Minibinder against peptide deformylase: swap-by-swap notes on a helix and a C-terminal tail

The target is peptide deformylase from Actinomycetes, the enzyme that trims the formyl group from the start of newly made bacterial proteins. The binder is a 74-residue helical minibinder. Nobody has measured binding here: the structures and the effects of every swap are computed, output of a structure prediction model.

Target sequence: MRQSSIPGAHGRVRPLTLHGDPLLHTPCAEVTDFGPELARLVEDLFATMYAAQGVGLAANQVGESLRVFVYDCPDDENVRHVGHVINPRLAEKDGVVIRGPEGCLSLPGLEAGTERHDHAVVEGFTMTGDPVTVHGTGFFARCLQHECDHLEGRIYADHLTGWRHRKLMRQVARASWNP

Starting binder sequence: QELSEEELRERIEFLLDMLLKARRRVEEEIDDPEEREESLSRLLEMEELLKENPKSKEIRREAMKVAQQHIKIA

Modelled complex:
């Protein structure tokens, strides 16, 4: 028997911001109003993330230039981590650098081997204004770094160099979603 | 290993869901039929191994690695 809440149950699926939209390359604004509209955004982010079958989602990926992300993501020990962070700061990024597969809902159908630290700590707030600290290892650390990047206006492609970057950018140019 | 039966069941269910997400991604996004079939075959084999060996930590870790090749973060 499973006893867990289902995030996003009352959320609305929103259109995804795709590569090419300036929102993905613009740092997001801090949240200052911890009211019902923030709670609605968090629910919509979960609903959108699940509909798109992702493990994380940042607010600018649904057209909101606010420092908010949600996640429902495993670590390498197959432990499920689910939550949201408001006004996150990547407080720690350390451990071993691992090149692993990474894709993004805003670049549909694409992926690349991307280097990330295997340990990360994010500090921020819940939507009710309580402080939160999120520790991640492995794949979950990758997710945390990925989502924090989005809120700074960066995507995983920005970590690629040389032939990997060129290959990904050729794939972007040819993608059916990028006319 | 200190997992209860309930905890183990929850982890297996979650991992099977991750494998399902990976399969859907492969079916929707890999255009090359040979690459798609190879990826689907690998995912199916991993699903079978996981169901036959739910208590094996090594099998669970391997299943997660295989699923991660196709899972979108954001």
């Amino acid at each position: 028997m499973r006893q867990s809440s289902i995030p996003g149950a009352h959320g609305r699926v929103r259109p995804l911001t795709l590569h090419g939209d300036p929102l993905l390359h613009t740092p997001c604004a801090e949240v200052t109003d911890f009211g019902p509209e923030l709670a609605r955004l968090v629910e919509d982010l979960f609903a959108t993330m699940y509909a798109a079958q992702g493990v994380g989602l940042a607010a600018n990926q649904v057209g909101e230039s606010l420092r908010v992300f949600v996640y429902d993501c495993p670590d390498d020990e197959n432990v499920r981590h689910v939550g949201h962070v408001i006004n996150p700061r990547l407080a720690e990024k350390d451990g071993v650098v691992i090149r692993g597969p990474e894709g993004c809902l805003s670049l549909p159908g694409l992926e690349a081997g991307t280097e990330r630290h295997d340990h990360a700590v994010v500090e921020g707030f819940t939507m009710t204004g309580d402080p939160v600290t999120v520790h991640g290892t492995g794949f979950f650390a990758r997710c945390l770094q990925h989502e924090c990047d989005h809120l700074e206006g960066r995507i995983y492609a920005d970590h690629l160099t040389g032939w990997r970057h060129r290959k990904l950018m050729r794939q972007v140019a040819r993608a059916s979603w990028n006319p | 290993q200190e997992l209860s039966e309930e905890e183990l069941r929850e982890r297996i269910e979650f991992l099977l869901d991750m494998l399902l997400k990976a399969r859907r991604r492969v079916e929707e996004e890999i255009d090359d039929p040979e690459e798609r079939e190879e990826s689907l075959s690998r995912l199916l084999e991993m699903e079978e191994l996981l169901k036959e060996n739910p208590k094996s930590k090594e099998i669970r870790r391997e299943a997660m690695k295989v699923a991660q090749q196709h899972i979108k973060i954001a």

In the starting model, the binder touches the target with two helices and its C-terminal tail. On helix 1, F14 rests on the target's P74 and R80, with L15 on N78 and M18 on P74. R11 uses its side chain to hydrogen-bond the backbone of E77, and its own backbone bonds to N78. Further along, K21 lies on Q53, R25 reaches the backbone of A52 and Q53, and E29 does the same at G109. Helix 3 adds K57 and R61, both in salt bridges with E77, plus M64 on P74 and Q68 near D76 and F139. The tail goes deepest: I71, K72, I73 and A74 run alongside target residues 55 to 57 and 103 to 105, pairing partly backbone to backbone, while the I73 side chain sits among V55, E102, F139, R142, C143 and H146.

Each candidate below carries one swap and is compared with the current lead, which at first is this starting design.

1. According to the structural model, E13D leaves binding to the target unaffected. Position 13 is on helix 1, but its side chain makes no lasting contact with the target, either as glutamate or as aspartate. The swap keeps the negative charge and only shortens the side chain, so a flat result is probably what such a conservative change should give. The starting design stays the current lead.

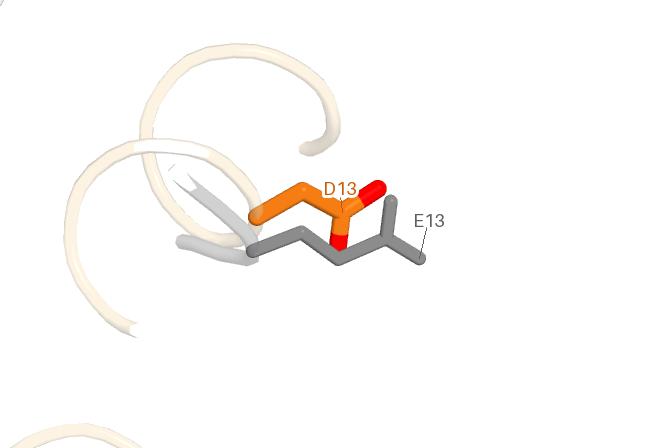
Close-up of E13D, with the old side chain in gray and the new one in orange; no target residue is close enough to be drawn. These views use one predicted model apiece and draw its polar contacts as dashes; the discussion ignores those that don't recur across predictions.

2. With D17N, predicted binding comes out weaker than for the current lead. Position 17 is also on helix 1 and also lacks a steady partner on the target, before and after. The swap removes a negative charge while hardly changing the size. The one recorded loss is elsewhere, where the binder's I71 no longer touches the target's V55. That is a thin basis for an explanation, so the contacts leave this result largely open. D17 is kept.

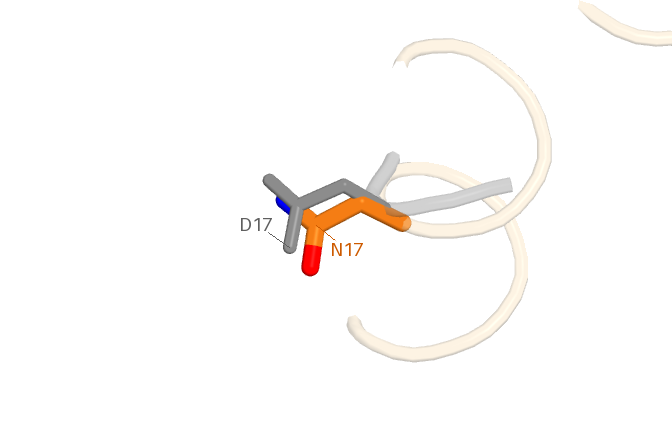
Close-up of D17N, where no target residue is close enough to be drawn.

3. Following F14W, this binder is expected to bind the target more weakly. F14 lies on helix 1 against the target's P74 and R80. Tryptophan is aromatic too, but larger, and the model cannot place its side chain with any confidence. A plausible reading is that the extra bulk is hard to accommodate against this patch. F14 stays in the current lead.

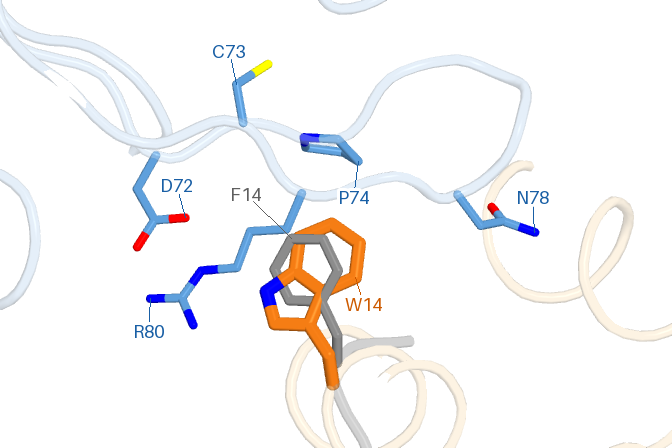
Close-up of F14W, with the target's D72, C73, P74, N78 and R80 drawn.

4. With E6R, this binder is predicted to grip the target about the same. Position 6 is near the start of helix 1, at the edge of the complex. The target's M1 and R2 are the nearest residues, yet neither glutamate nor arginine forms a stable contact with them. Reversing the charge is a drastic change on paper, but it probably matters little where the side chain has no partner. The current lead is unchanged.

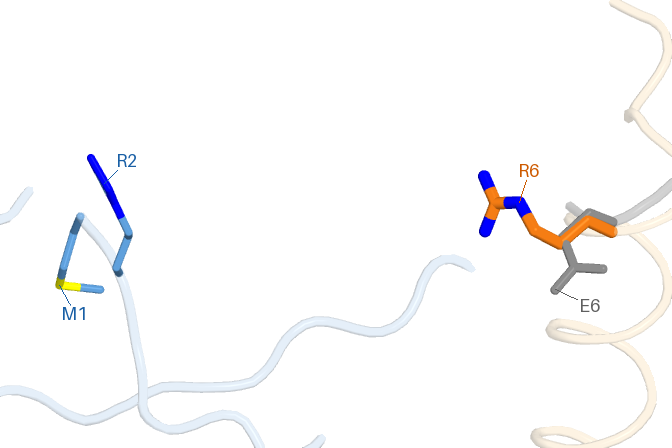
Close-up of E6R, with the target's M1 and R2 drawn.

5. A74D probably makes no difference to binding, as far as the model can tell. A74 is the last residue of the tail and starts out against the target's G56 and L57. The aspartate side chain instead hydrogen-bonds Q61, H150 and the backbone of L105, and sits against C104 and H146, while its backbone pairs with that of L105. R11 also gains contact with N78, and I73 loses its backbone pairing with G103. The new acid lies close to the target's E147, and that repulsion between like charges may cancel what the new bonds bring. A74 is kept.

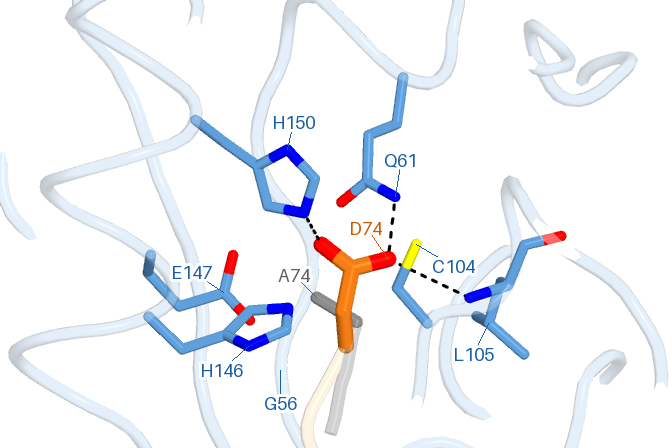
Close-up of A74D, with the target's G56, Q61, C104, L105, H146, E147 and H150 drawn.

6. Predicted binding of the binder after A74L is far worse than that of the current lead. This is the same tail position, where the small alanine touches G56 and L57. Leucine is bulkier and purely greasy, and the model finds no dependable placement for it. Aspartate found polar partners here, whereas leucine cannot hydrogen-bond through its side chain, which may be part of the problem along with its size. A74 stays.

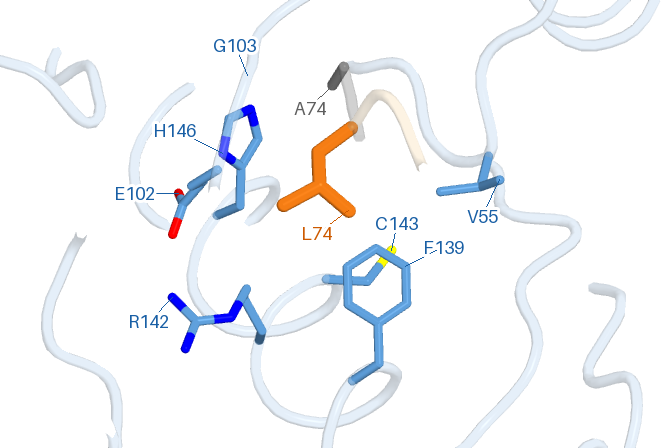
Close-up of A74L, with the target's V55, E102, G103, F139, R142, C143 and H146 drawn.

7. According to the structural model, I73L increases binding to the target. I73 is the tail residue set among V55, E102, F139, R142, C143 and H146. Leucine keeps all of those neighbors except V55, and keeps the backbone pairing with G56 and G103 while giving up the one with V55. R11 gains contact with N78, and A74 loses G56. Both side chains are greasy and equal in size, so it makes sense that the site accepts leucine, but the contacts do not show why it should do better. I73L is carried forward, and the design with L73 is now the current lead.

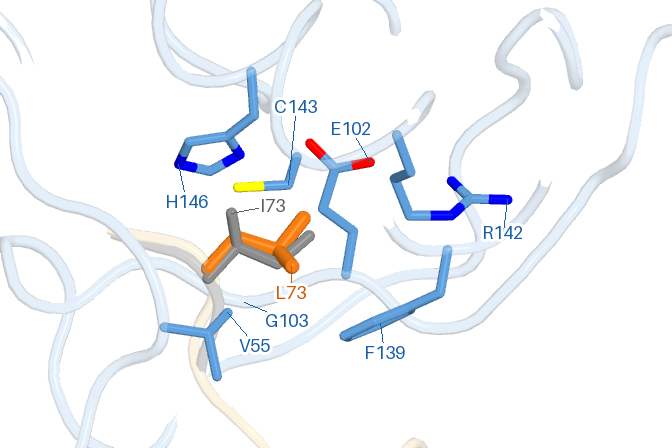
Close-up of I73L, with the target's V55, E102, G103, F139, R142, C143 and H146 drawn.

8. With F14T, predicted binding comes out far stronger than for the current lead. The phenylalanine touched P74 and R80; the threonine keeps only P74. Around it, R11 gains V79 and M64 gains F139, but R25 loses its bond to the backbone of Q53, and K57 and R61 both lose their salt bridges with E77. By count this looks like a loss, so the contacts alone do not account for the size of the gain. One inference that also fits the tryptophan result is that a smaller side chain suits this patch better. F14T is carried forward, so the current lead now has T14 and L73.

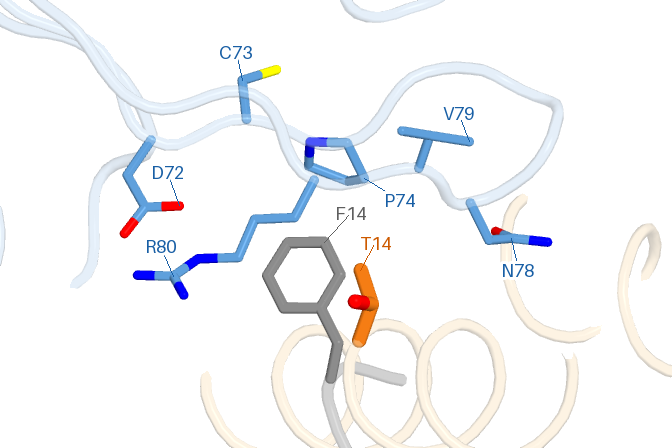
Close-up of F14T, with the target's D72, C73, P74, N78, V79 and R80 drawn.

9. Following T14D, this binder is expected to bind the target much more weakly. Threonine rests on P74; aspartate loses that and only grazes N78 and R80. M64 trades F139 for N78, R11 gives up V79 but bonds to N78 through its backbone, and K21 leaves Q53 while R25 regains the Q53 backbone. Aspartate is close to threonine in size, so the likelier culprit is its charge, which has little to gain against a proline. T14 is kept.

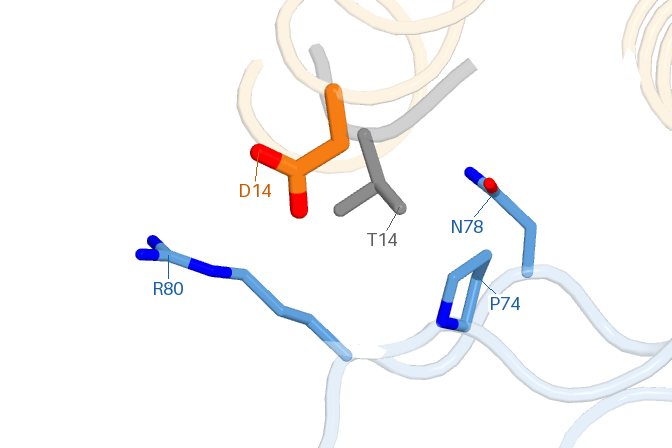
Close-up of T14D, with the target's P74, N78 and R80 drawn.

10. With D17N, tried again now that T14 and L73 are in place, this binder is predicted to grip the target about the same. Residue 17 still has no steady contact of its own. This time K21, one helical turn along, gains a side-chain hydrogen bond to the backbone of G54. The same swap looked harmful in the starting design, so its effect seems to depend on the surrounding sequence, and neither result deserves much weight. D17 stays in the current lead.

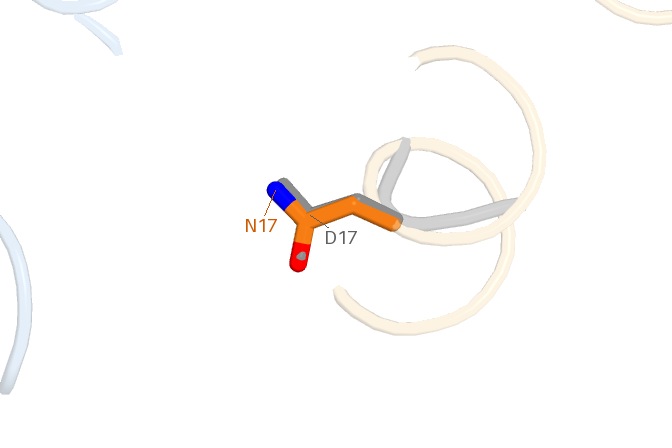
Close-up of D17N in the later background, where no target residue is close enough to be drawn.

11. E29L probably impairs binding, and by a large margin in the model. E29, toward the end of helix 1, lies against G109 and hydrogen-bonds its backbone. Leucine still touches G109 but cannot make that bond, which is a reasonable candidate for the cause. The tail shifts as well: A74 moves from H146's side chain toward G56 and L57 and bonds to H146 through its backbone, while I71 loses F139. E29 is kept.

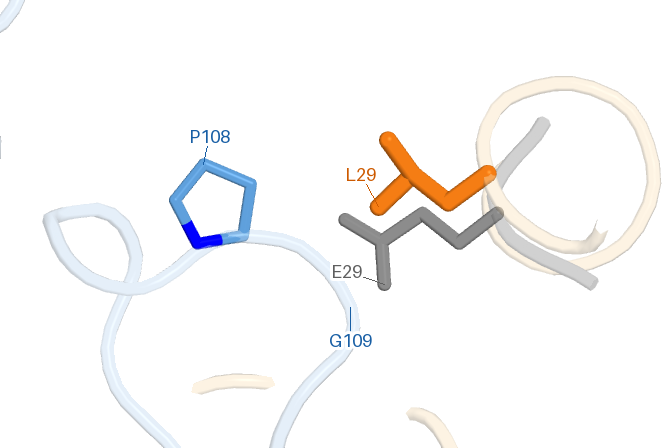
Close-up of E29L, with the target's P108 and G109 drawn.

12. Predicted binding of the binder after L73Y is far worse than that of the current lead. Tyrosine still reaches E102, F139, R142 and H146 and adds V55, but loses C143. Its backbone keeps G103 and picks up L105 at the expense of G56. Elsewhere, K21 loses Q53, E29 loses its contact with G109 and I71 loses F139. A larger ring with a polar hydroxyl probably suits this site less well than a compact greasy side chain. L73 stays.

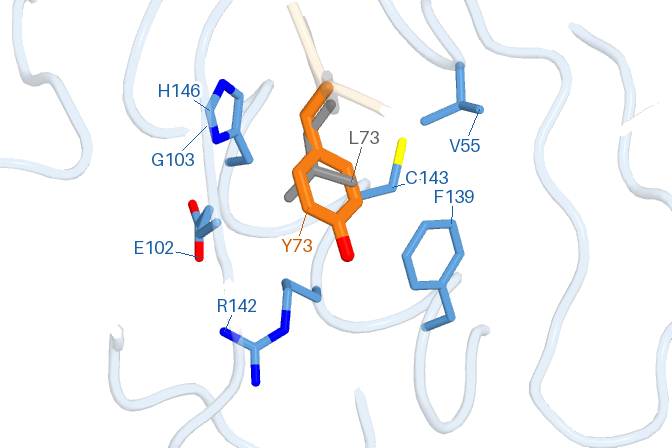
Close-up of L73Y, with the target's V55, E102, G103, F139, R142, C143 and H146 drawn.

13. According to the structural model, R60H leaves binding to the target unaffected. Position 60 is on helix 3, at the rim, where arginine and histidine alike just brush N78. Nearby, M64 moves from F139 to N78. With so little contact to begin with, the identity of this side chain probably counts for little. R60 remains in the current lead.

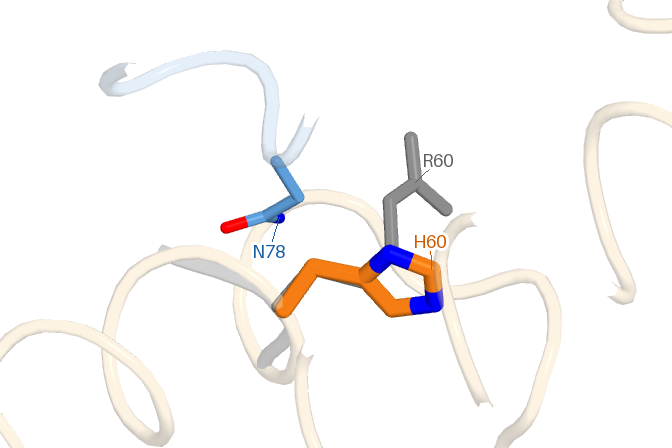
Close-up of R60H, with the target's N78 drawn.

14. With K21R, predicted binding comes out weaker than for the current lead. K21, midway along helix 1, lies on Q53. Arginine keeps that contact and adds a side-chain hydrogen bond to the backbone of G54 and a salt bridge with D72. On contacts alone this should have helped, so they do not explain the drop. It is a useful reminder that more bonds in a model need not mean a better prediction. K21 is kept.

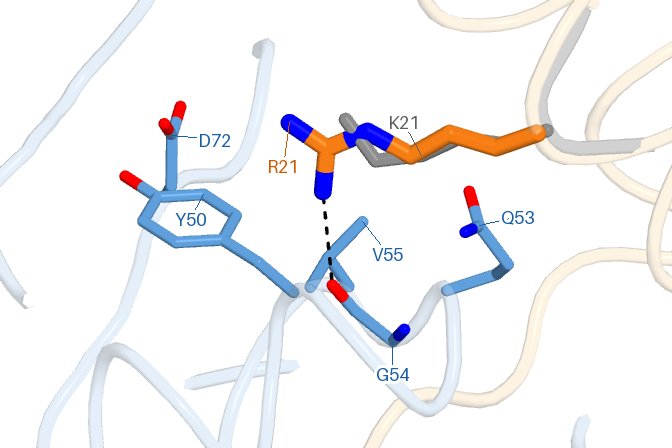
Close-up of K21R, with the target's Y50, Q53, G54, V55 and D72 drawn.

15. Following K21E, this binder is expected to bind the target much more weakly. The lysine's contact with Q53 is gone, and the glutamate has no reliable position in the model. The swap turns a positive charge negative within reach of the target's acidic D72, so repulsion is a fair guess. K21 stays, and the current lead stands.

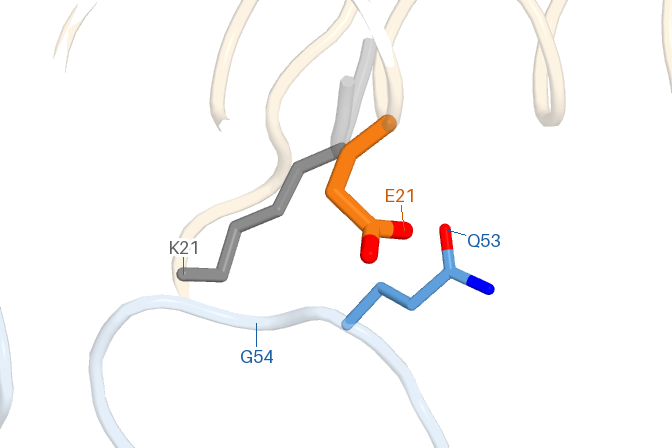
Close-up of K21E, with the target's Q53 and G54 drawn.

The overall best is therefore the starting design with two swaps, I73L and F14T, and it is predicted to bind far better than the start.

Final binder sequence: QELSEEELRERIETLLDMLLKARRRVEEEIDDPEEREESLSRLLEMEELLKENPKSKEIRREAMKVAQQHIKLA

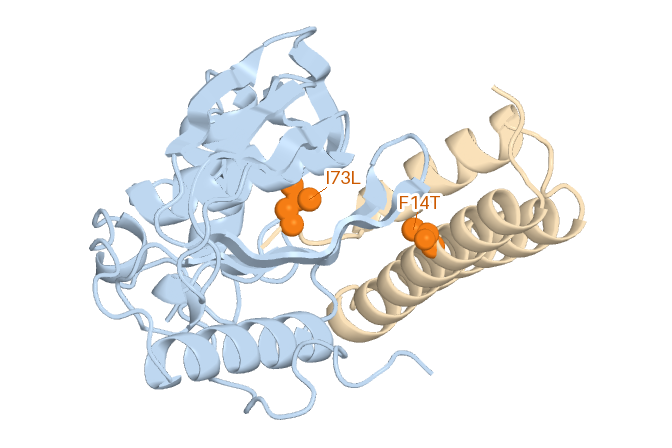
The whole final complex, with the target pale blue, the binder pale orange and the side chains that differ from the start shown as orange spheres.

So what does this target want from a binder? The predictions favor a tail that pairs with the target's backbone around V55, G56, G103 and L105, with a compact greasy residue at 73: leucine over isoleucine, and either over tyrosine. At 74, keep it small; alanine and aspartate come out level, while leucine does badly. On helix 1, position 14 faces P74 and favors a small, uncharged side chain such as threonine over phenylalanine, tryptophan or aspartate. Position 21 favors lysine: arginine is worse despite its extra bonds, and a negative charge is far worse. Position 29 favors glutamate, which can bond the backbone of G109, over leucine. The salt bridges from K57 and R61 to E77 look dispensable, since the best design does without them, though they were never tested by swaps of their own. Positions 6, 13 and 60 tolerate the changes tried, and 17 remains uncertain. What to avoid, then, is bulk at 14 and 74, acid at 14 and 21, and judging a swap by its number of contacts alone.